# Tuning a nanobody against a COX assembly protein

The target is the COX assembly mitochondrial protein of Triparma laevis, or possibly one domain of it: MSSAADRKDTGRDGRLNYSNQAEHALRKELSEIAKTACKENSVALGDCARKEGILVVFKCRKEKDALNSCLNVFTNEKAFEEYKQKRALELSQK

The starting binder is a nanobody (VHH): EVQLVESGGGLVQPGGSLRLSCTTSTSIFHIITMGWYRQAPGKQRELVASITLSGSIIYADSMKGRFTISRDNARNTVFLEMNNLTTEDTAVYYCNALAISPGSGLQDYWGQGTQVTVSS

Here is the predicted structure of the unmutated complex.
Amino acid sequence: MSSAADRKDTGRDGRLNYSNQAEHALRKELSEIAKTACKENSVALGDCARKEGILVVFKCRKEKDALNSCLNVFTNEKAFEEYKQKRALELSQK
Amino acid sequence: EVQLVESGGGLVQPGGSLRLSCTTSTSIFHIITMGWYRQAPGKQRELVASITLSGSIIYADSMKGRFTISRDNARNTVFLEMNNLTTEDTAVYYCNALAISPGSGLQDYWGQGTQVTVSS
């Protein structure tokens, strides 16, 4: 089927799927970078959780918020788009 | 203020080796990737190698097998070990970092470059 709608939207021949696979891989890579960068916040939350046990939801809110704020610096949509552009440029120069 | 400082360039004979290093002179909050680019006279700047904070590496195909990139995340330092050098490797080598800057989001930072000259 060669209608404009079919050609435009489905991307059904592997190009859309490849692009989605590439974006998932880059999001995973950026997530791993974020985890590495925010390790101190993650350790702080873990220490608090071990100390407070089942009260973690009430007693460790500051640590949870600090971790989430750190992770979001890397994984928000603006950051992802900028990261995607950089990595696309690097890969195109292979 | 964020600055990248390269070192380790110089003159070397064909077949020789050099190790470049690049260190930030101040703390950069969130470095995402670090890497090396080079520019030979009359040519465009080209990627040599890039490494992410989590350790993923890209090499330009022409450098594969001869060059090794690594990084020390604790010191925000990236290294390039260059082996079996030829005259075609003569260029200015630039350190690059993609980092999150306060108020600006992700930005590229560049060093001033270090000259590598391969000559008999």

Residues are numbered sequentially along each chain, without an antibody numbering scheme. All structures here are predictions, and every change in binding is a computer model's estimate, with nothing measured.

The site is mostly helical. Target I33, A37, V73, F74, A79 and Y83 offer nonpolar surface to the binder's CDR loops. Beside them lies a charged stretch, where target K86 meets binder Y37, N96 and D108, and target E90 meets binder S50.

Each mutant is built on the parent, the best design so far, and compared with it. Mutations always refer to the binder.

## 1. L53I

Binder L53, in CDR2, packs against target I33, T36 and A37. With isoleucine here, the mutant scores below the parent and is dropped. It has no reliably predicted pose, so its contacts are unknown. Isoleucine is as hydrophobic as leucine but branches closer to the backbone, which may fit this patch less well.

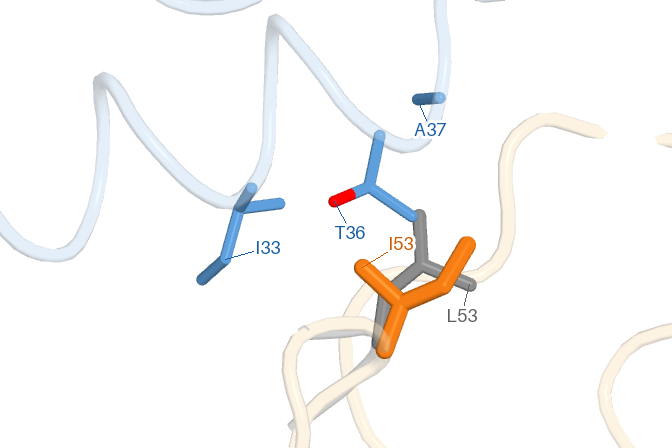
L53I beside target I33, T36 and A37, with the old side chain in gray, the new one in orange and target residues in blue. In every panel, a dashed line is a polar contact in that particular model; only those that persist from model to model count as bonds in the text.

## 2. S54T

Binder S54, also in CDR2, lies against target E32 and I33. Threonine strengthens predicted binding, and this mutant becomes the parent. T54 rests on target I33, while binder L98 picks up a contact with target Y83. The added methyl group may suit the nonpolar neighbor, though the gain could also reflect a small shift across the interface.

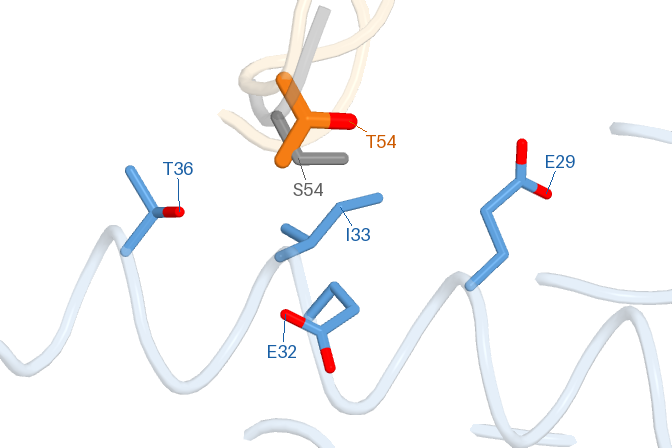
S54T with target E29, E32, I33 and T36.

## 3. I58V

In the parent, CDR2 residue I58 contacts target L91. Shortening it to valine leaves predicted binding essentially unchanged, so the parent stays. V58 only grazes target R87, E90 and L91, suggesting that close packing here contributes little.

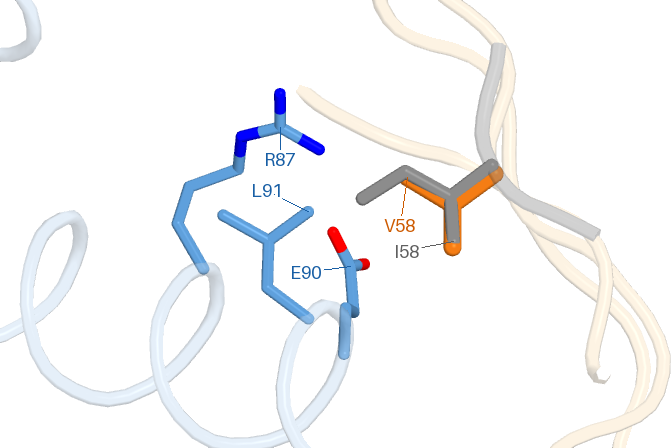
I58V near target R87, E90 and L91.

## 4. I32L and L53I

Binder I32, in CDR1, touches target I33, F74 and Y83, while binder L53 covers target I33, T36 and A37. The double mutant scores far below the parent and is discarded. No dependable pose emerges. L53I was already unfavorable in the starting design, and reshaping a second residue against target I33 may compound the problem, but I32L is not tested alone.

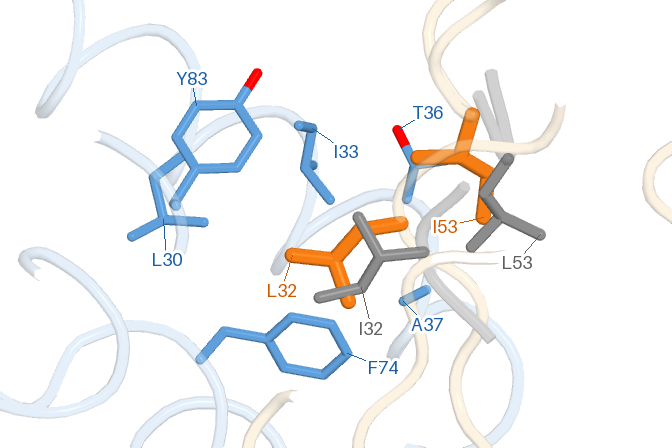
I32L and L53I among target L30, I33, T36, A37, F74 and Y83.

## 5. S50Y

Binder S50, in CDR2, forms a hydrogen bond to target E90. Predicted binding is much weaker with tyrosine, and serine stays. The model cannot place this mutant with confidence. Tyrosine keeps a hydroxyl but carries it on a large ring, which probably does not fit the space serine occupies.

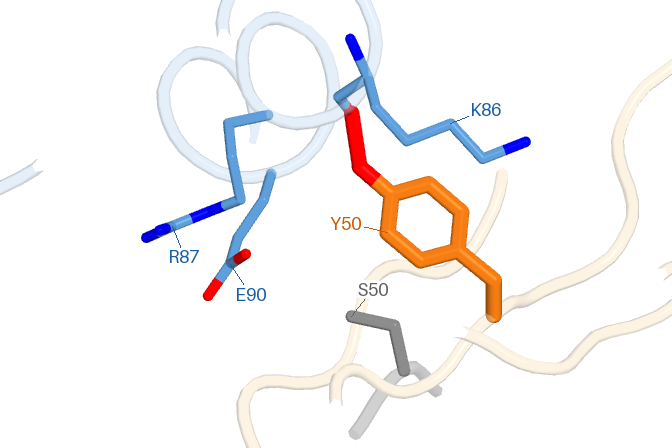
S50Y beside target K86, R87 and E90.

## 6. L53Q

This mutation puts a polar amide where binder L53 meets target I33, T36 and A37. The mutant falls far below the parent and is set aside. Its pose is uncertain, but a largely nonpolar patch would plausibly offer glutamine little in return for the water it must shed.

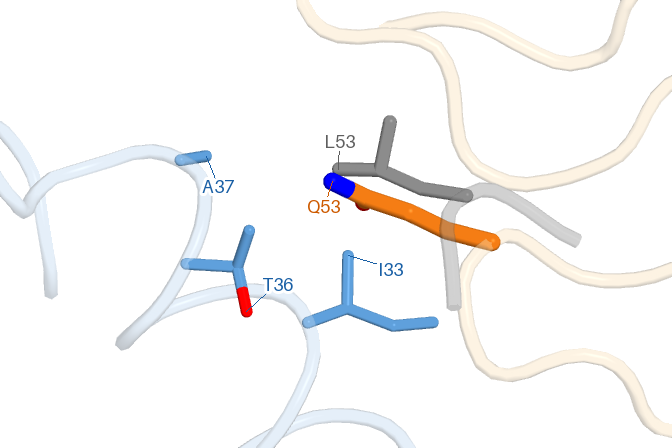
L53Q with target I33, T36 and A37.

## 7. I58F and L106Y

Binder I58 touches target L91, and CDR3 residue L106 lies on target A79, E82 and Y83. Making both aromatic weakens predicted binding, so neither change is kept. F58 packs against target E90, while Y106 retains leucine's partners and makes a backbone hydrogen bond to target E82. Binder I32 loses its contact with target Y83. The extra bulk may unsettle nearby packing, but either ring could be responsible.

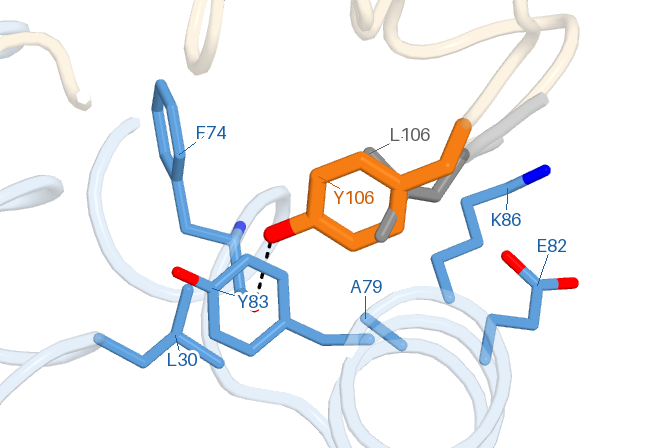
L106Y with nearby target residues, including A79, E82, Y83 and K86.

## 8. L53V

Valine shortens the binder side chain that rests on target I33, T36 and A37. This mutant scores far below the parent, which keeps its leucine. There is no trustworthy pose to inspect. Valine shares isoleucine's early branch and is smaller, so hydrophobicity without leucine's shape seems insufficient.

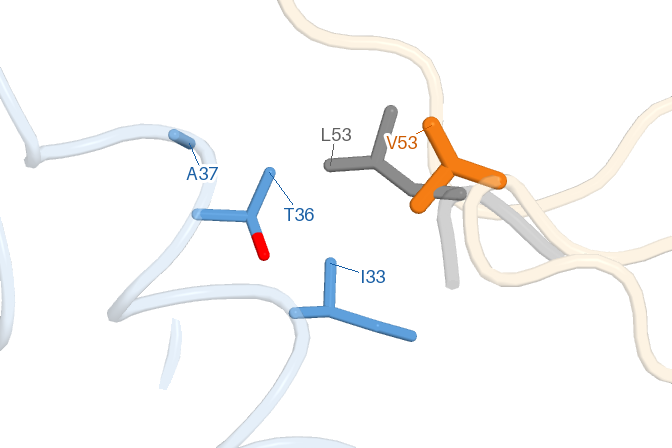
L53V facing target I33, T36 and A37.

## 9. L106I

Binder L106 contacts target A79, E82 and Y83. The isoleucine mutant scores level with the parent and is not adopted. I106 touches the same residues and makes a backbone hydrogen bond to target E82, although binder L98 loses contact with target Y83. Side-chain shape appears to matter less here than at binder position 53.

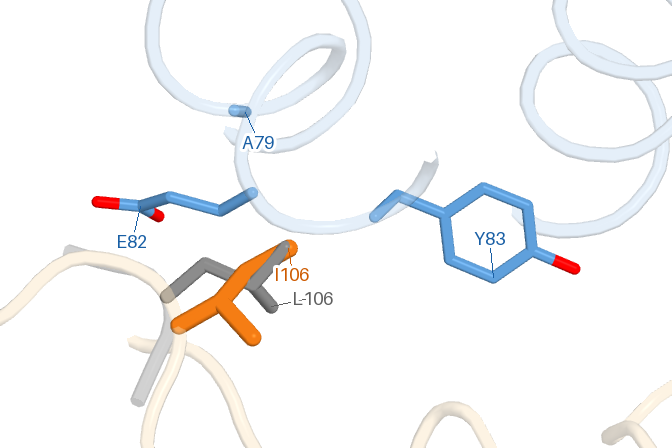
L106I against target A79, E82 and Y83.

## 10. L98F and L106A

In CDR3, L98 packs against target Y83 and K86, and L106 against target A79, E82 and Y83. With one enlarged and the other trimmed, the mutant scores above the parent and replaces it, carrying both mutations forward alongside S54T.

F98 touches target E82 as well as Y83 and K86. A106 gives up target A79 and Y83 but still contacts E82, with a backbone hydrogen bond to it. An aromatic ring can pack well against tyrosine and the carbon chain of lysine, and alanine may make room for it. Neither mutation is tested alone, so the gain belongs to the pair.

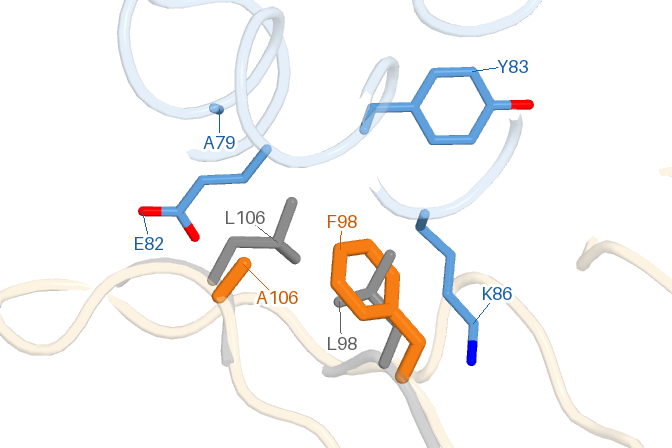
L98F and L106A with target A79, E82, Y83 and K86.

## 11. T54R

Binder T54 sits against target E32 and I33 in the current parent. Arginine gives weaker predicted binding and is not retained. R54 keeps both contacts and adds a hydrogen bond to target T36, so the contacts do not explain the decline. One possibility is that holding a long, charged side chain here costs more than the bond returns.

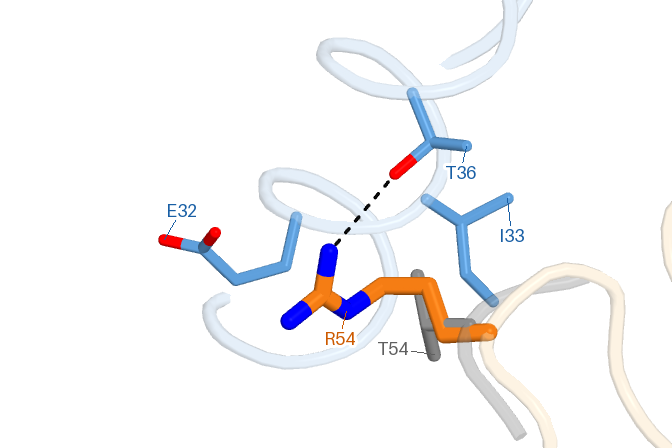
T54R beside target E32, I33 and T36.

## 12. S50G and T54K

Glycine removes the binder S50 hydroxyl that bonds to target E90, and lysine replaces binder T54 next to target E32 and I33. Predicted binding drops sharply, and the parent stands. The mutant has no reliable pose. Both the missing hydroxyl and another long, positive side chain at position 54 are plausible causes, and their effects cannot be separated.

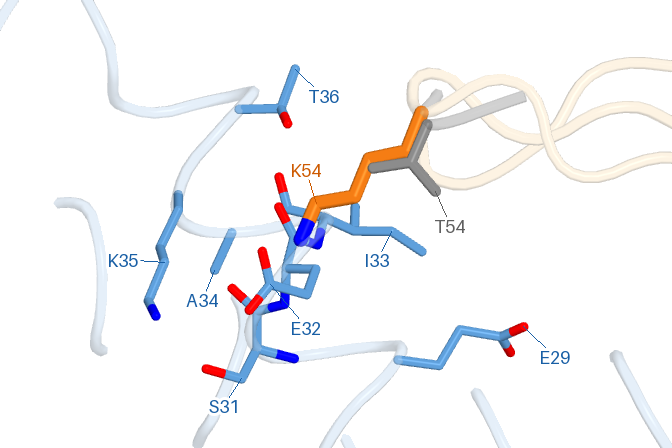
T54K laid onto the parent's pose, with target residues including E29, E32, I33 and T36.

## 13. T33L

Binder T33, in CDR1, makes only glancing contact with target K86 and E90. Leucine makes no appreciable difference to predicted binding and is not carried forward. L33 does pack against target K86, R87 and E90. Contact with these flexible, charged side chains may simply offer a hydrophobic residue little reward.

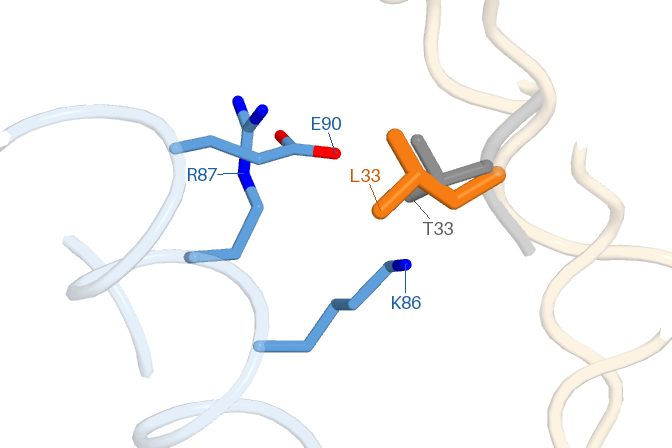
T33L near target K86, R87 and E90.

## 14. T54I and N96L

Binder T54 touches target E32 and I33, and CDR3 residue N96 forms a hydrogen bond to target K86. With both made hydrophobic, the mutant scores about the same as the parent, which is retained. I54 keeps threonine's contacts, L96 only brushes target K86, and binder L47 loses its backbone hydrogen bond to target Q93. Each mutation may be harmless, or a gain from one may offset a loss from the other.

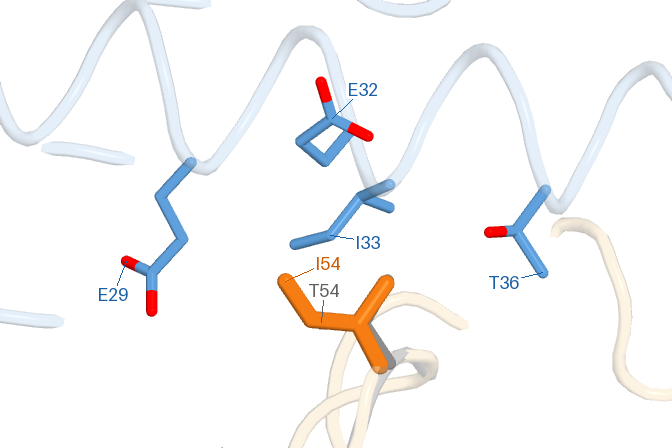
T54I with target E29, E32, I33 and T36.

## 15. S50N

Asparagine offers a larger polar group in place of binder S50, the hydrogen-bond partner of target E90. The mutant scores below the parent and is dropped. N50 bonds to both target R87 and E90 and also packs against E90. Elsewhere, binder I100 gains contact with target A79, while binder F98 loses target E82. Accommodating the amide may shift the binder enough to outweigh the added bonding.

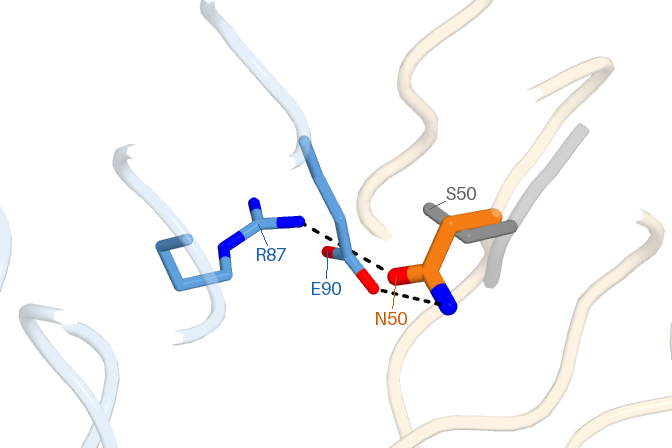
S50N beside target R87 and E90.

## 16. F98R

Binder F98 lies against target E82, Y83 and K86. Arginine makes predicted binding far weaker, so phenylalanine stays. R98 forms a hydrogen bond to the backbone of target E82 and still touches K86, but it loses Y83 and brings its positive charge close to that of K86. Repulsion and lost nonpolar packing probably both contribute.

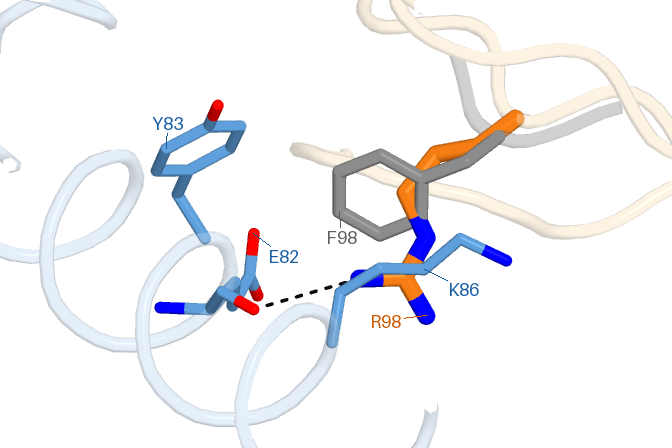
F98R with target E82, Y83 and K86.

## 17. T33I

Binder T33, which just skims target K86 and E90, changes to isoleucine. Predicted binding is stronger, and the mutant becomes the parent. The binder's new I33 packs against target Y83, whereas leucine at this position met charged residues. Isoleucine keeps threonine's branching pattern, which may direct its nonpolar surface toward the aromatic ring.

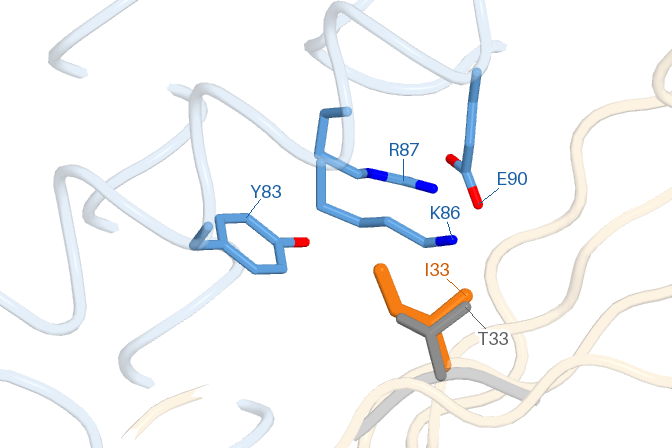
T33I among target Y83, K86, R87 and E90.

## 18. L53H and I100F

Binder L53 covers target I33, T36 and A37, and CDR3 residue I100 contacts target V73, F74 and A79. This pair of mutations scores far below the parent and is discarded. H53 keeps target I33 and T36 but loses A37, while F100 adds target L30 to isoleucine's partners. Binder T52 loses target I33, and binder I58 gains target R87. Earlier results at position 53 make histidine a suspect, but the effect of I100F alone is unknown.

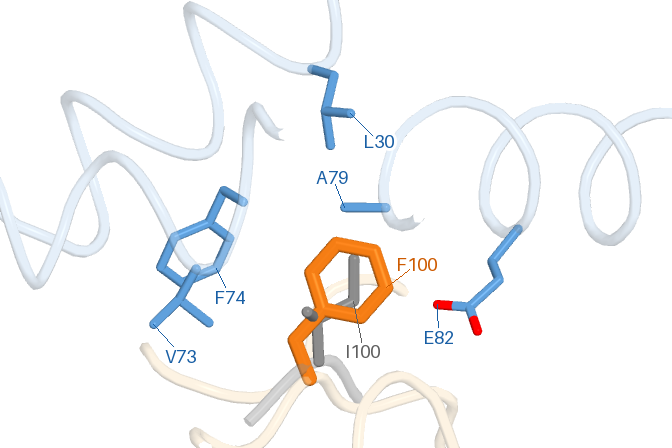
I100F with target L30, V73, F74, A79 and E82.

## 19. L53T

Threonine puts a small, partly polar side chain where binder L53 meets target I33, T36 and A37. Predicted binding weakens, and the parent is kept. T53 makes only faint contact with target I33, and although binder I58 gains target R87, this apparently does not compensate. Threonine seems too short to cover the patch as leucine does.

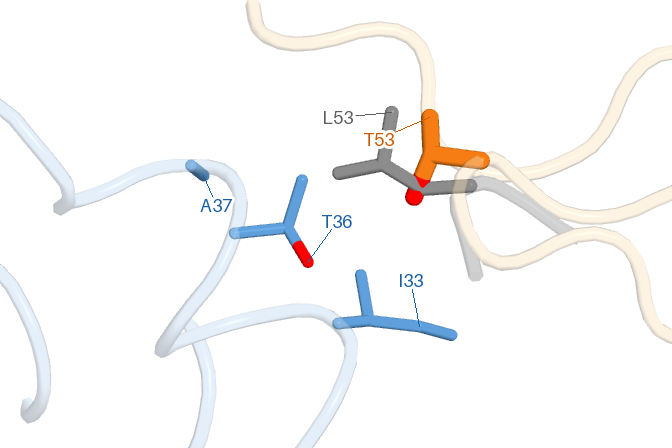
L53T near target I33, T36 and A37.

## The resulting design

The best design is mutant 17, which combines T33I, S54T, L98F and L106A. It scores far above the starting nanobody, and its interface is predicted with confidence.

Its sequence is: EVQLVESGGGLVQPGGSLRLSCTTSTSIFHIIIMGWYRQAPGKQRELVASITLTGSIIYADSMKGRFTISRDNARNTVFLEMNNLTTEDTAVYYCNAFAISPGSGAQDYWGQGTQVTVSS

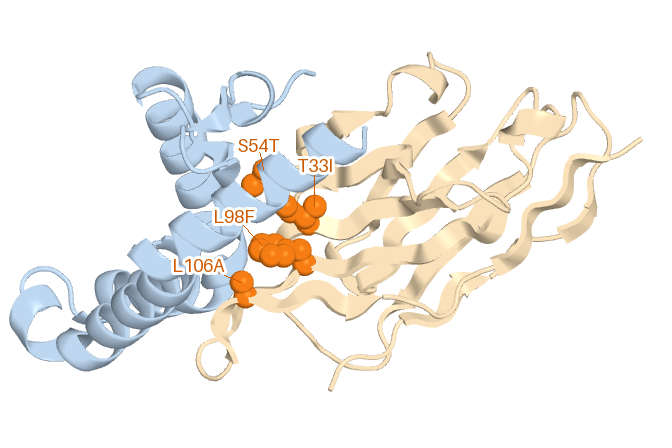
The whole final complex, with the target in pale blue, the binder in pale orange and side chains that differ from the start as orange spheres.

## What this target wants from a binder

On the patch formed by target I33, T36 and A37, the predictions favor leucine at binder position 53. Every replacement tried alone weakens predicted binding, including close hydrophobic relatives. Next door, they favor threonine at position 54 over serine or arginine.

Around target Y83, they favor nonpolar packing from binder I32, isoleucine at position 33, and phenylalanine at 98 paired with alanine at 106. Binder I100 extends this surface to target V73, F74 and A79, although its preferences remain unresolved. Positions 58 and 106 tolerate modest aliphatic changes.

On the charged stretch, the predictions favor a small serine at binder position 50 to bond with target E90. Target K86 keeps hydrogen bonds to binder Y37 and N96 and a salt bridge to binder D108. N96 may be dispensable, and the other two are untested.

The predictions argue against reshaping position 53, enlarging position 50, placing arginine at 54, or bringing positive charge to 98 beside target K86. Added contacts alone do not ensure stronger predicted binding, and the size, branching and charge of each side chain appear to matter more.